Designing a minibinder against a TusA family sulfurtransferase

The target is a TusA family sulfurtransferase from Piscirickettsiaceae. Its site is mostly helical, with nonpolar Pro, Met, Ile and Trp side chains among charged and polar neighbors.

Target sequence: MPSIKEHNPKEIIDATGLKCPMPVIKLQQAVRKLAEGEIVSIIFTDPGAEKDIKMWSKINRHHVIESLEEQTQALTSYQIFIKVKSTS

Starting binder sequence: MEEEEEDREELEAMIMLANIFHEYASALRSKRTRKFNEAYEKFLSLAEEIKNDDDNFPERLEELRKIFDDLLDALDALDEGEEEGEEEG

Modelled complex:
Amino acid sequence: MPSIKEHNPKEIIDATGLKCPMPVIKLQQAVRKLAEGEIVSIIFTDPGAEKDIKMWSKINRHHVIESLEEQTQALTSYQIFIKVKSTS
Amino acid sequence: MEEEEEDREELEAMIMLANIFHEYASALRSKRTRKFNEAYEKFLSLAEEIKNDDDNFPERLEELRKIFDDLLDALDALDEGEEEGEEEG
Repeated sequence: MPSIKEHNPKEIIDATGLKCPMPVIKLQQAVRKLAEGEIVSIIFTDPGAEKDIKMWSKINRHHVIESLEEQTQALTSYQIFIKVKSTS
Repeated sequence: MEEEEEDREELEAMIMLANIFHEYASALRSKRTRKFNEAYEKFLSLAEEIKNDDDNFPERLEELRKIFDDLLDALDALDEGEEEGEEEG
């Protein structure tokens, strides 16, 4: 499955099963430990969290690289890849 | 031109995120939300001033971004658990 490593994220956050705002909070905490230009990915199942994460990324000048949706088991999972603090 | 519209959208987005984080902090059973609440109130006060002051909007938005960073630091401190060690004095 080389496609899931296409962006080579430094960290992958498992926020599955968490409701808003927990996915975006976990993302904020993880990104604080990353350097500019590094990539983080977050996996979540609450569709409302996608909006929170994209809004959070815009405010903090991060760059959303790609958003993916996967149907696994009986659940839809979402994954977003974010490049930390791109220069504006 | 279009930059002013983007800045207003950013202002609204920061306000929405701050309110989301405030709801999270309010739902916590931790008593250590005081630092967060202080940062939140400071953020809201400036955000409201900026909404009413179109003349200084870009410069004041940068100031608000710094206060938003303080809010994010306070959010992280809620998870660090500073609350329970100090009440024992």

The 89-residue binder meets the site with helices 1 and 3. Every structure here is a model, so every effect on binding is a prediction. Each trial mutates the template, meaning the best design so far. Residues belong to the binder unless identified as the target's.

1. Q: With Tyr24 to Met and Phe68 to Ser, is predicted binding stronger or weaker? A: Much weaker. In the template, Tyr24 lies against target Pro21, Met22 and Ile25, while Phe68 covers target Ile59. The variant has no reliable placement on the target. Lost nonpolar surface may be responsible, but the two mutations cannot be judged separately.

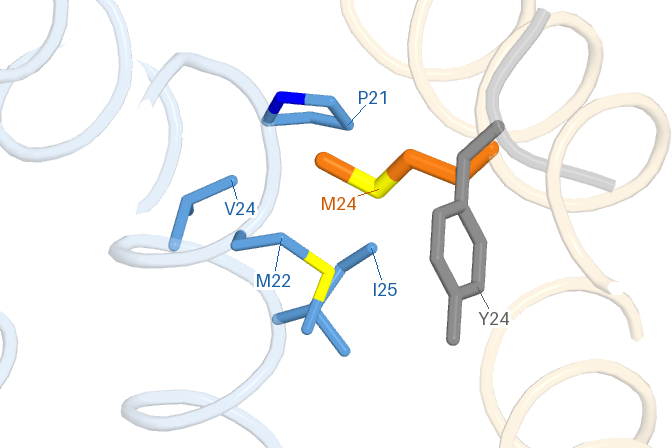
Tyr24 to Met, overlaid on the template's pose near target Pro21, Met22 and Ile25, with the old side chain gray, the new one orange and target residues blue. Throughout, dashed lines are the polar contacts of just the one model drawn; a bond that most other predictions lack is treated as absent in the text.

2. Q: Does Phe21 to His make the modeled binder stickier? A: No, far less sticky. Phe21 rests on target Ile25, and with His the model cannot settle on a binding mode. A polar ring probably suits this greasy surface poorly.

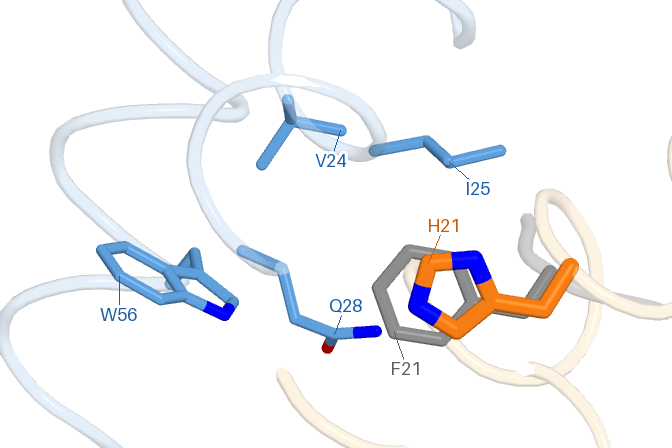
Phe21 to His, with target Val24, Ile25, Gln28 and Trp56.

3. Q: Are Ala13 to Ile, Phe68 to His, Leu72 to Phe and Asp73 to Ser a predicted upgrade? A: No, a downgrade. On the target, Ala13 touches Met55 and Ile59, Phe68 meets Ile59, Leu72 meets Gln28, and Asp73 grazes Arg32. The variant's placement is uncertain. Added bulk or a polar ring at 68 could be the cause, but neither is isolated.

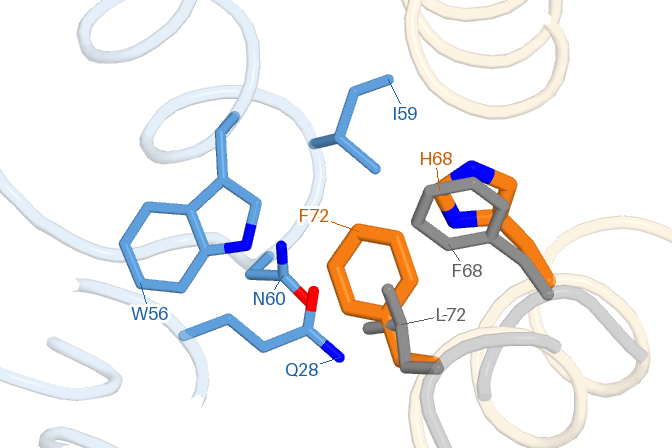
Leu72 to Phe and Phe68 to His, with target Gln28, Trp56, Ile59 and Asn60.

4. Q: Do Ala13 to Met, Arg65 to Ala, Asp69 to Pro and Asp79 to Trp compromise predicted binding? A: Yes, severely, and no dependable complex emerges. The mutations enlarge the side chain facing target Met55 and Ile59, remove a positive charge near target Arg61, and give up Asp79's hydrogen bond to target Gln29. Asp69 has no steady contact, but proline there may disrupt helix 3.

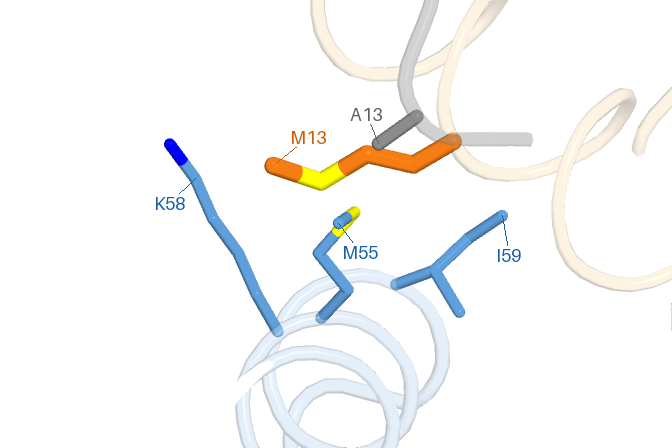
Ala13 to Met, with target Met55, Lys58 and Ile59.

5. Q: What is the call on Glu10 to Lys with Tyr24 to Phe: keep, cut or indifferent? A: Cut; predicted binding worsens and the docking becomes doubtful. Glu10 touches target Ile59 and forms a salt bridge with target Arg61, which Lys would likely repel. Phe24 keeps the ring but drops the hydroxyl, and its own effect is unknown.

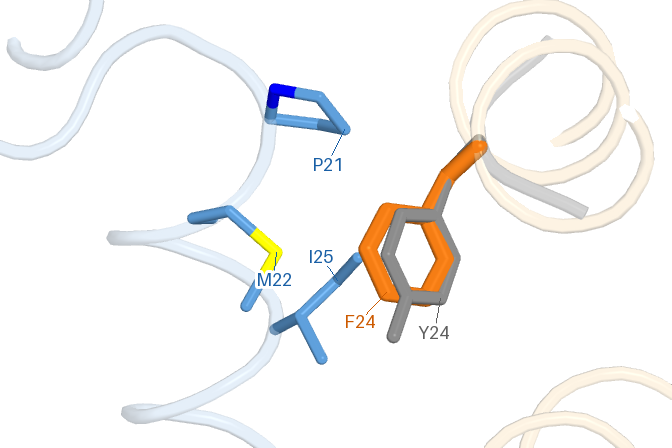
Tyr24 to Phe, overlaid on the template's pose, with target Pro21, Met22 and Ile25.

6. Q: Does Tyr24 to Asp alone give stronger or weaker computed binding? A: Weaker, with no trustworthy bound structure. Asp would bring a charge to target Pro21, Met22 and Ile25, nonpolar side chains that probably cannot repay the cost of stripping away its water.

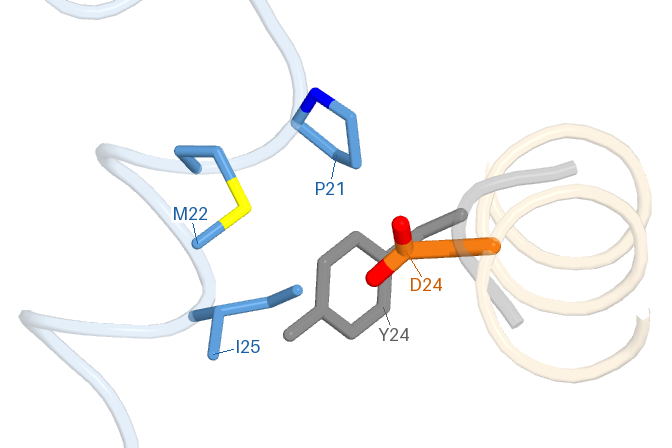
Tyr24 to Asp, with target Pro21, Met22 and Ile25.

7. Q: Is Phe21 to Val expected to make the binder stickier? A: Yes, stickier. The binder shifts, and Val21 touches target Pro21 where Phe touched target Ile25. Leu17 reaches target Asp52, Leu72 reaches target Ile25, and Arg65 hydrogen-bonds to the backbone of target Ile59. Tyr24 leaves target Ile25, and Asp79 loses its bond to target Gln29. A smaller, still nonpolar side chain seems to let the helices seat better. This variant becomes the template.

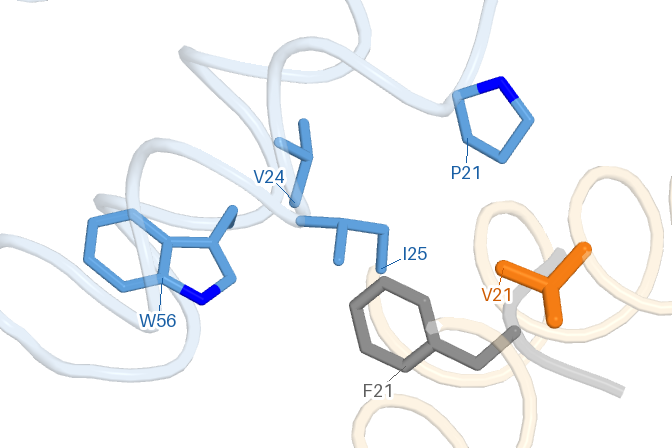
Phe21 to Val, with target Pro21, Val24, Ile25 and Trp56.

8. Q: Are Ala13 to Leu and Asp79 to His a predicted upgrade over the template? A: Yes, an upgrade. Leu13 keeps target Met55 and Ile59 and adds target Lys58, while His79 touches target Met22 as Asp did. Leu17 trades target Met55 for Ile59, Glu10 leans onto target Arg61, and Asp73 loses a hydrogen bond to target Gln28. Fuller packing at 13 or less charge beside the methionine could explain the gain. Both mutations carry forward.

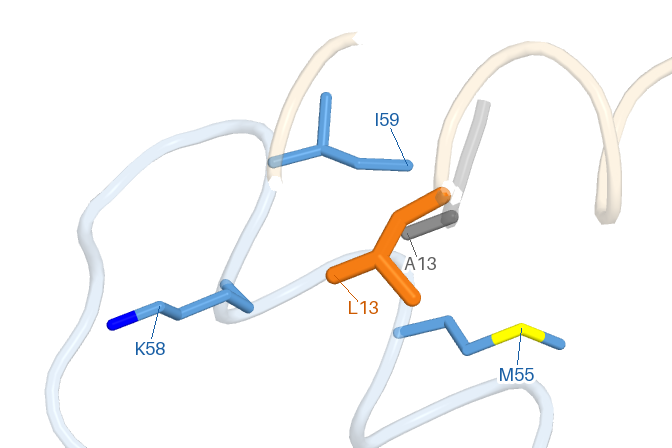
Ala13 to Leu, with target Met55, Lys58 and Ile59.

9. Q: Do Leu72 to Tyr and Asp73 to Ala compromise modeled binding? A: Yes, badly. Leu72 fits against target Ile25 and Gln28, and Asp73 now forms a salt bridge with target Arg32. The variant finds no convincing fit, perhaps because Tyr crowds the surface, Ala forfeits the charge pair, or both.

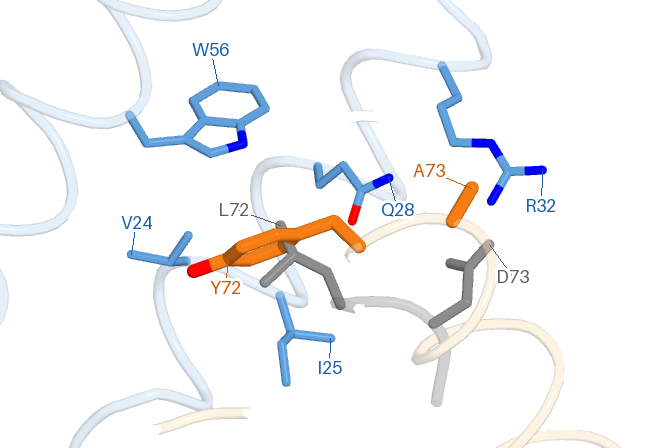
Leu72 to Tyr and Asp73 to Ala, with target Ile25, Gln28 and Arg32.

10. Q: Keep, cut or indifferent for Glu9 to Lys with Asp73 to Arg? A: Cut; predicted binding falls sharply and the binder's position is unresolved. Glu9 only brushes target Lys58, while Asp73 pairs with target Arg32. Both reversals would set positive charge against positive charge, a likely source of repulsion.

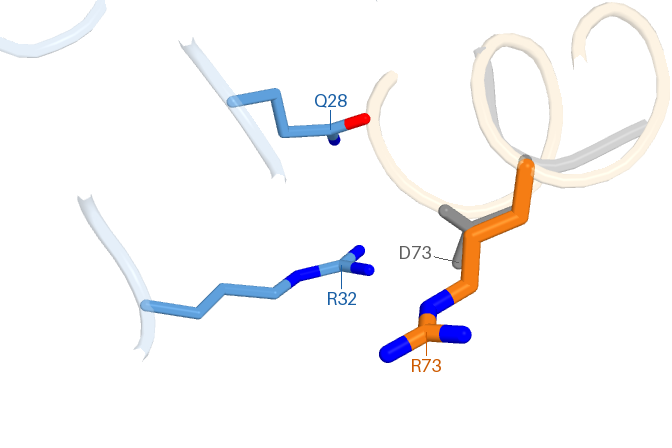
Asp73 to Arg, overlaid on the template's pose, with target Gln28 and Arg32.

11. Q: Is predicted binding stronger or weaker with Leu72 to Ala? A: Much weaker. Ala hardly reaches target Ile25 and Gln28, and Phe68 loses target Ile59. New contacts, Leu75 with target Pro21 and an Asp76 salt bridge with target Lys26, do not compensate. Leucine appears to fill a space that a methyl group cannot.

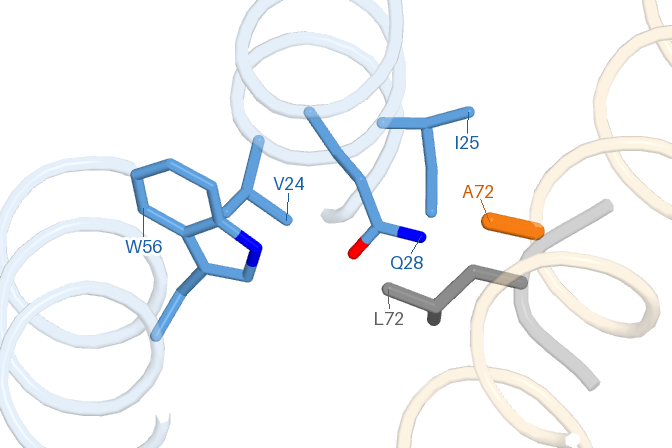
Leu72 to Ala, with target Val24, Ile25, Gln28 and Trp56.

12. Q: Do Leu13 to Met, Leu17 to Lys, Arg65 to Gln and Asp76 to Leu make the modeled binder stickier? A: No, far less sticky, with no credible docking. Leu17 nestles against target Asp52, Trp56 and Ile59, so Lys may bury a charge in a largely nonpolar spot. Leu13's packing, Arg65's backbone bond and Asp76's hydrogen bond to target Gln29 are also at stake, so the cause stays open.

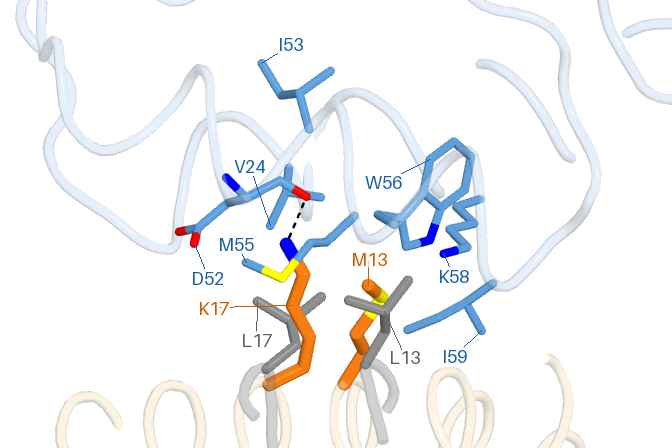
Leu17 to Lys and Leu13 to Met, with target Asp52, Met55, Trp56, Lys58 and Ile59.

13. Q: Are Asp7 to Glu, Leu17 to Ile, Ile20 to Thr and Arg65 to Tyr a predicted upgrade? A: No, a large downgrade, and the arrangement becomes uncertain. Asp7 pairs with target Arg61, Ile20 touches target Pro21, and Arg65 bonds to the target backbone. Ile17 branches differently from Leu beside target Trp56, and Thr20 adds polarity. Several modest mismatches may add up.

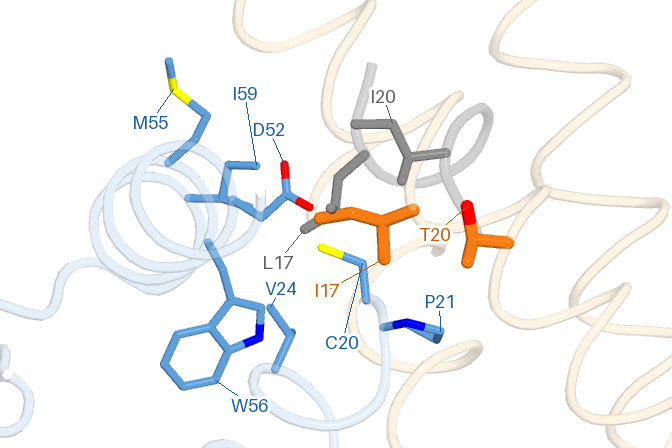
Leu17 to Ile and Ile20 to Thr, with target Pro21, Asp52, Met55, Trp56 and Ile59.

14. Q: Does Leu72 to His compromise computed binding? A: Yes, greatly. Leu's contacts with target Ile25 and Gln28 give way to a complex the model cannot pin down. With Ala also unfavorable alone, and Phe and Tyr appearing only in weaker combinations, this spot seems to prefer a medium-sized aliphatic side chain.

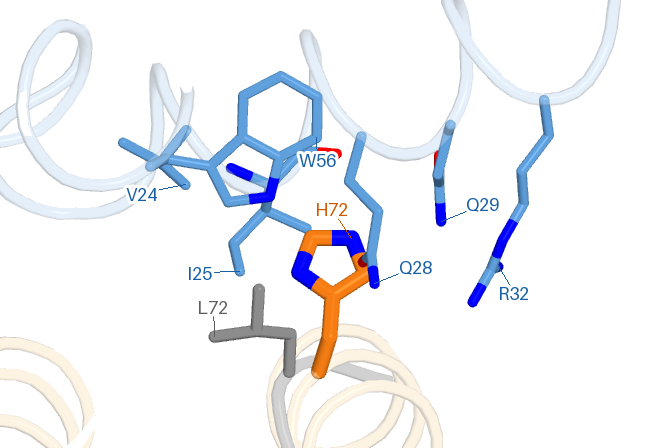
Leu72 to His, overlaid on the template's pose, with target Ile25, Gln28 and Trp56.

15. Q: What is the call on Glu2 to Arg, Tyr24 to Glu, Arg65 to Lys and Glu80 to Ala? A: Cut; predicted binding is far worse, with no secure placement. Glu2 and Glu80 make no steady target contact, and Lys65 retains Arg's charge. Tyr24 now lies against target Cys20, Pro21 and Met22, so a charge there is a plausible but unproven culprit.

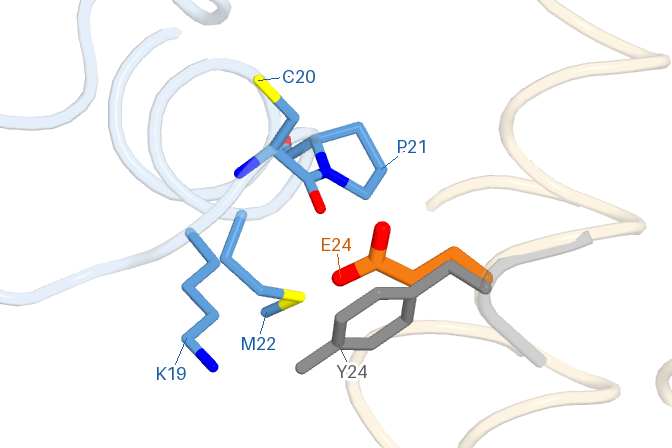
Tyr24 to Glu, overlaid on the template's pose, with target Cys20, Pro21 and Met22.

16. Q: Stronger or weaker in the model for Tyr24 to Arg? A: Much weaker. Arg hydrogen-bonds to the backbone of target Cys20 and still touches target Pro21, but both it and Leu75 lose target Met22. Glu10 and Arg65 gain contact with target Ile59, to no avail. Considering Asp too, position 24 seems to tolerate neither sign of charge.

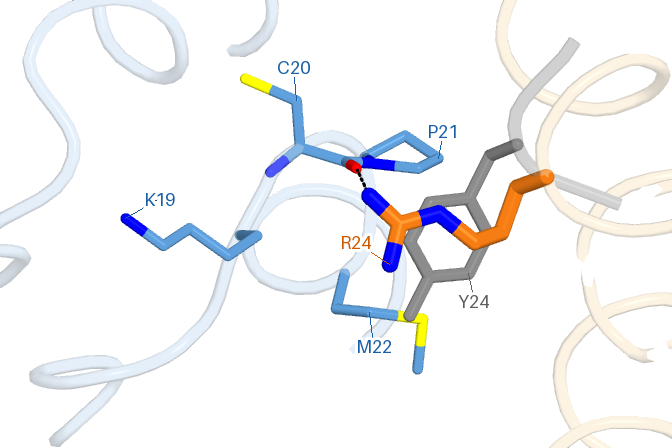
Tyr24 to Arg, with target Lys19, Cys20, Pro21 and Met22.

17. Q: Are Glu10 to Ile, Met16 to Glu, Ser26 to Arg and Leu75 to Phe predicted to make the binder stickier? A: Yes, stickier. Ile10 lies against target Ile59 and Arg61, giving up a salt bridge to the latter as Glu6 gains one. Glu16 retains target Met55 and pairs with target Lys51. Phe75 adds target Pro21 to Met22 and Ile25, while position 26 has no steady contact before or after. Leu17 and Ile20 gain target Met55, though Ile20 leaves target Pro21 and Tyr24 leaves target Met22. Broader nonpolar cover and the new charge pair probably help, but the credit is shared. All four enter the template.

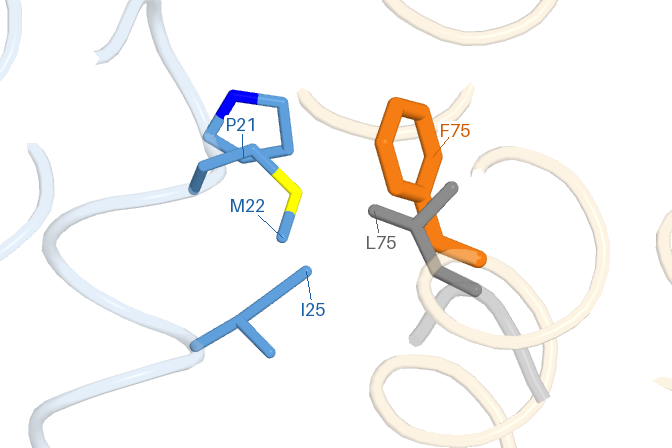
Leu75 to Phe, with target Pro21, Met22 and Ile25.

18. Q: Are Tyr24 to Ala and Arg65 to Lys a predicted upgrade? A: No, a sideways move. Ala24 keeps target Pro21 but loses target Cys20 and Tyr's hydrogen bond to target Asp52. Lys65 touches target Ile59 and hydrogen-bonds to target Asn60 instead of the Ile59 backbone. The ring at 24 may be dispensable here, unless Lys offsets its loss. The template stays.

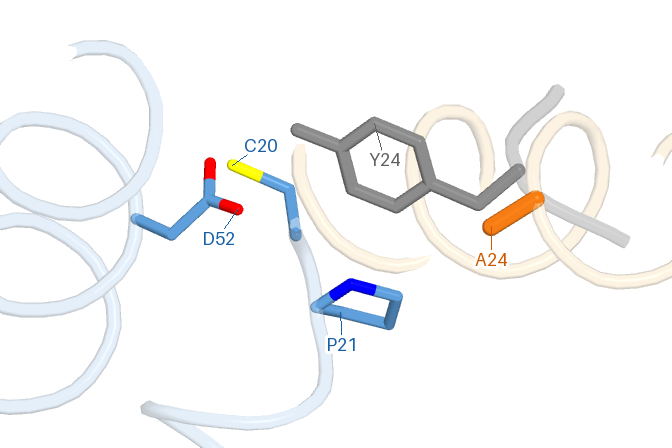
Tyr24 to Ala, with target Cys20, Pro21 and Asp52.

The best design comes from trial 17 and carries Ile10, Leu13, Glu16, Val21, Arg26, Phe75 and His79. Its interface is modeled with confidence, and its predicted binding is far better than the starting binder's.

Final binder sequence: MEEEEEDREILELMIELANIVHEYARALRSKRTRKFNEAYEKFLSLAEEIKNDDDNFPERLEELRKIFDDLLDAFDALHEGEEEGEEEG

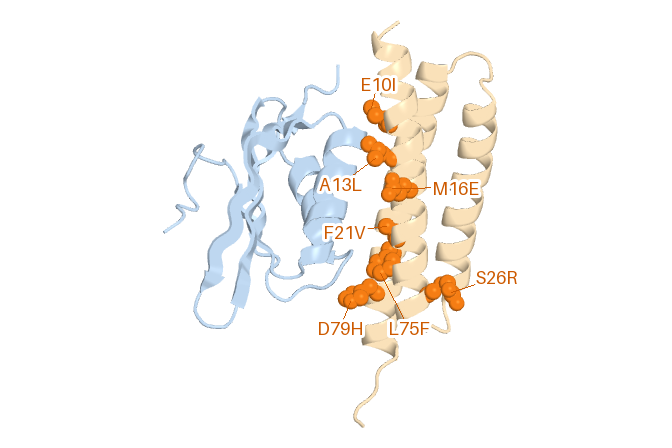
The whole final complex, with the target pale blue, the binder pale orange and side chains that differ from the start as orange spheres.

For this target, the predictions favor nonpolar cover over two patches. Ile10, Leu13, Met14, Leu17, Ile20 and Phe68 gather around target Met55, Trp56 and Ile59, while Leu72 and Phe75 cover target Ile25, with Phe75 extending to target Pro21 and Met22. Single mutations give the clearest guidance: Val rather than Phe or His at 21, Leu rather than Ala or His at 72, and no charge at 24.

Around the rim, the models favor acidic side chains facing the target's basic ones: Glu6, Asp7 and Glu62 at target Arg61, Glu16 at target Lys51, and Asp73 at target Arg32. Asp76 hydrogen-bonds to target Gln29, and either Arg or Lys at 65 can bond near target Ile59 and Asn60. On the weaker evidence of combined mutations, the predictions argue against turning the acidic rim positive, placing charged or polar residues at 17 and 68, and putting proline within helix 3.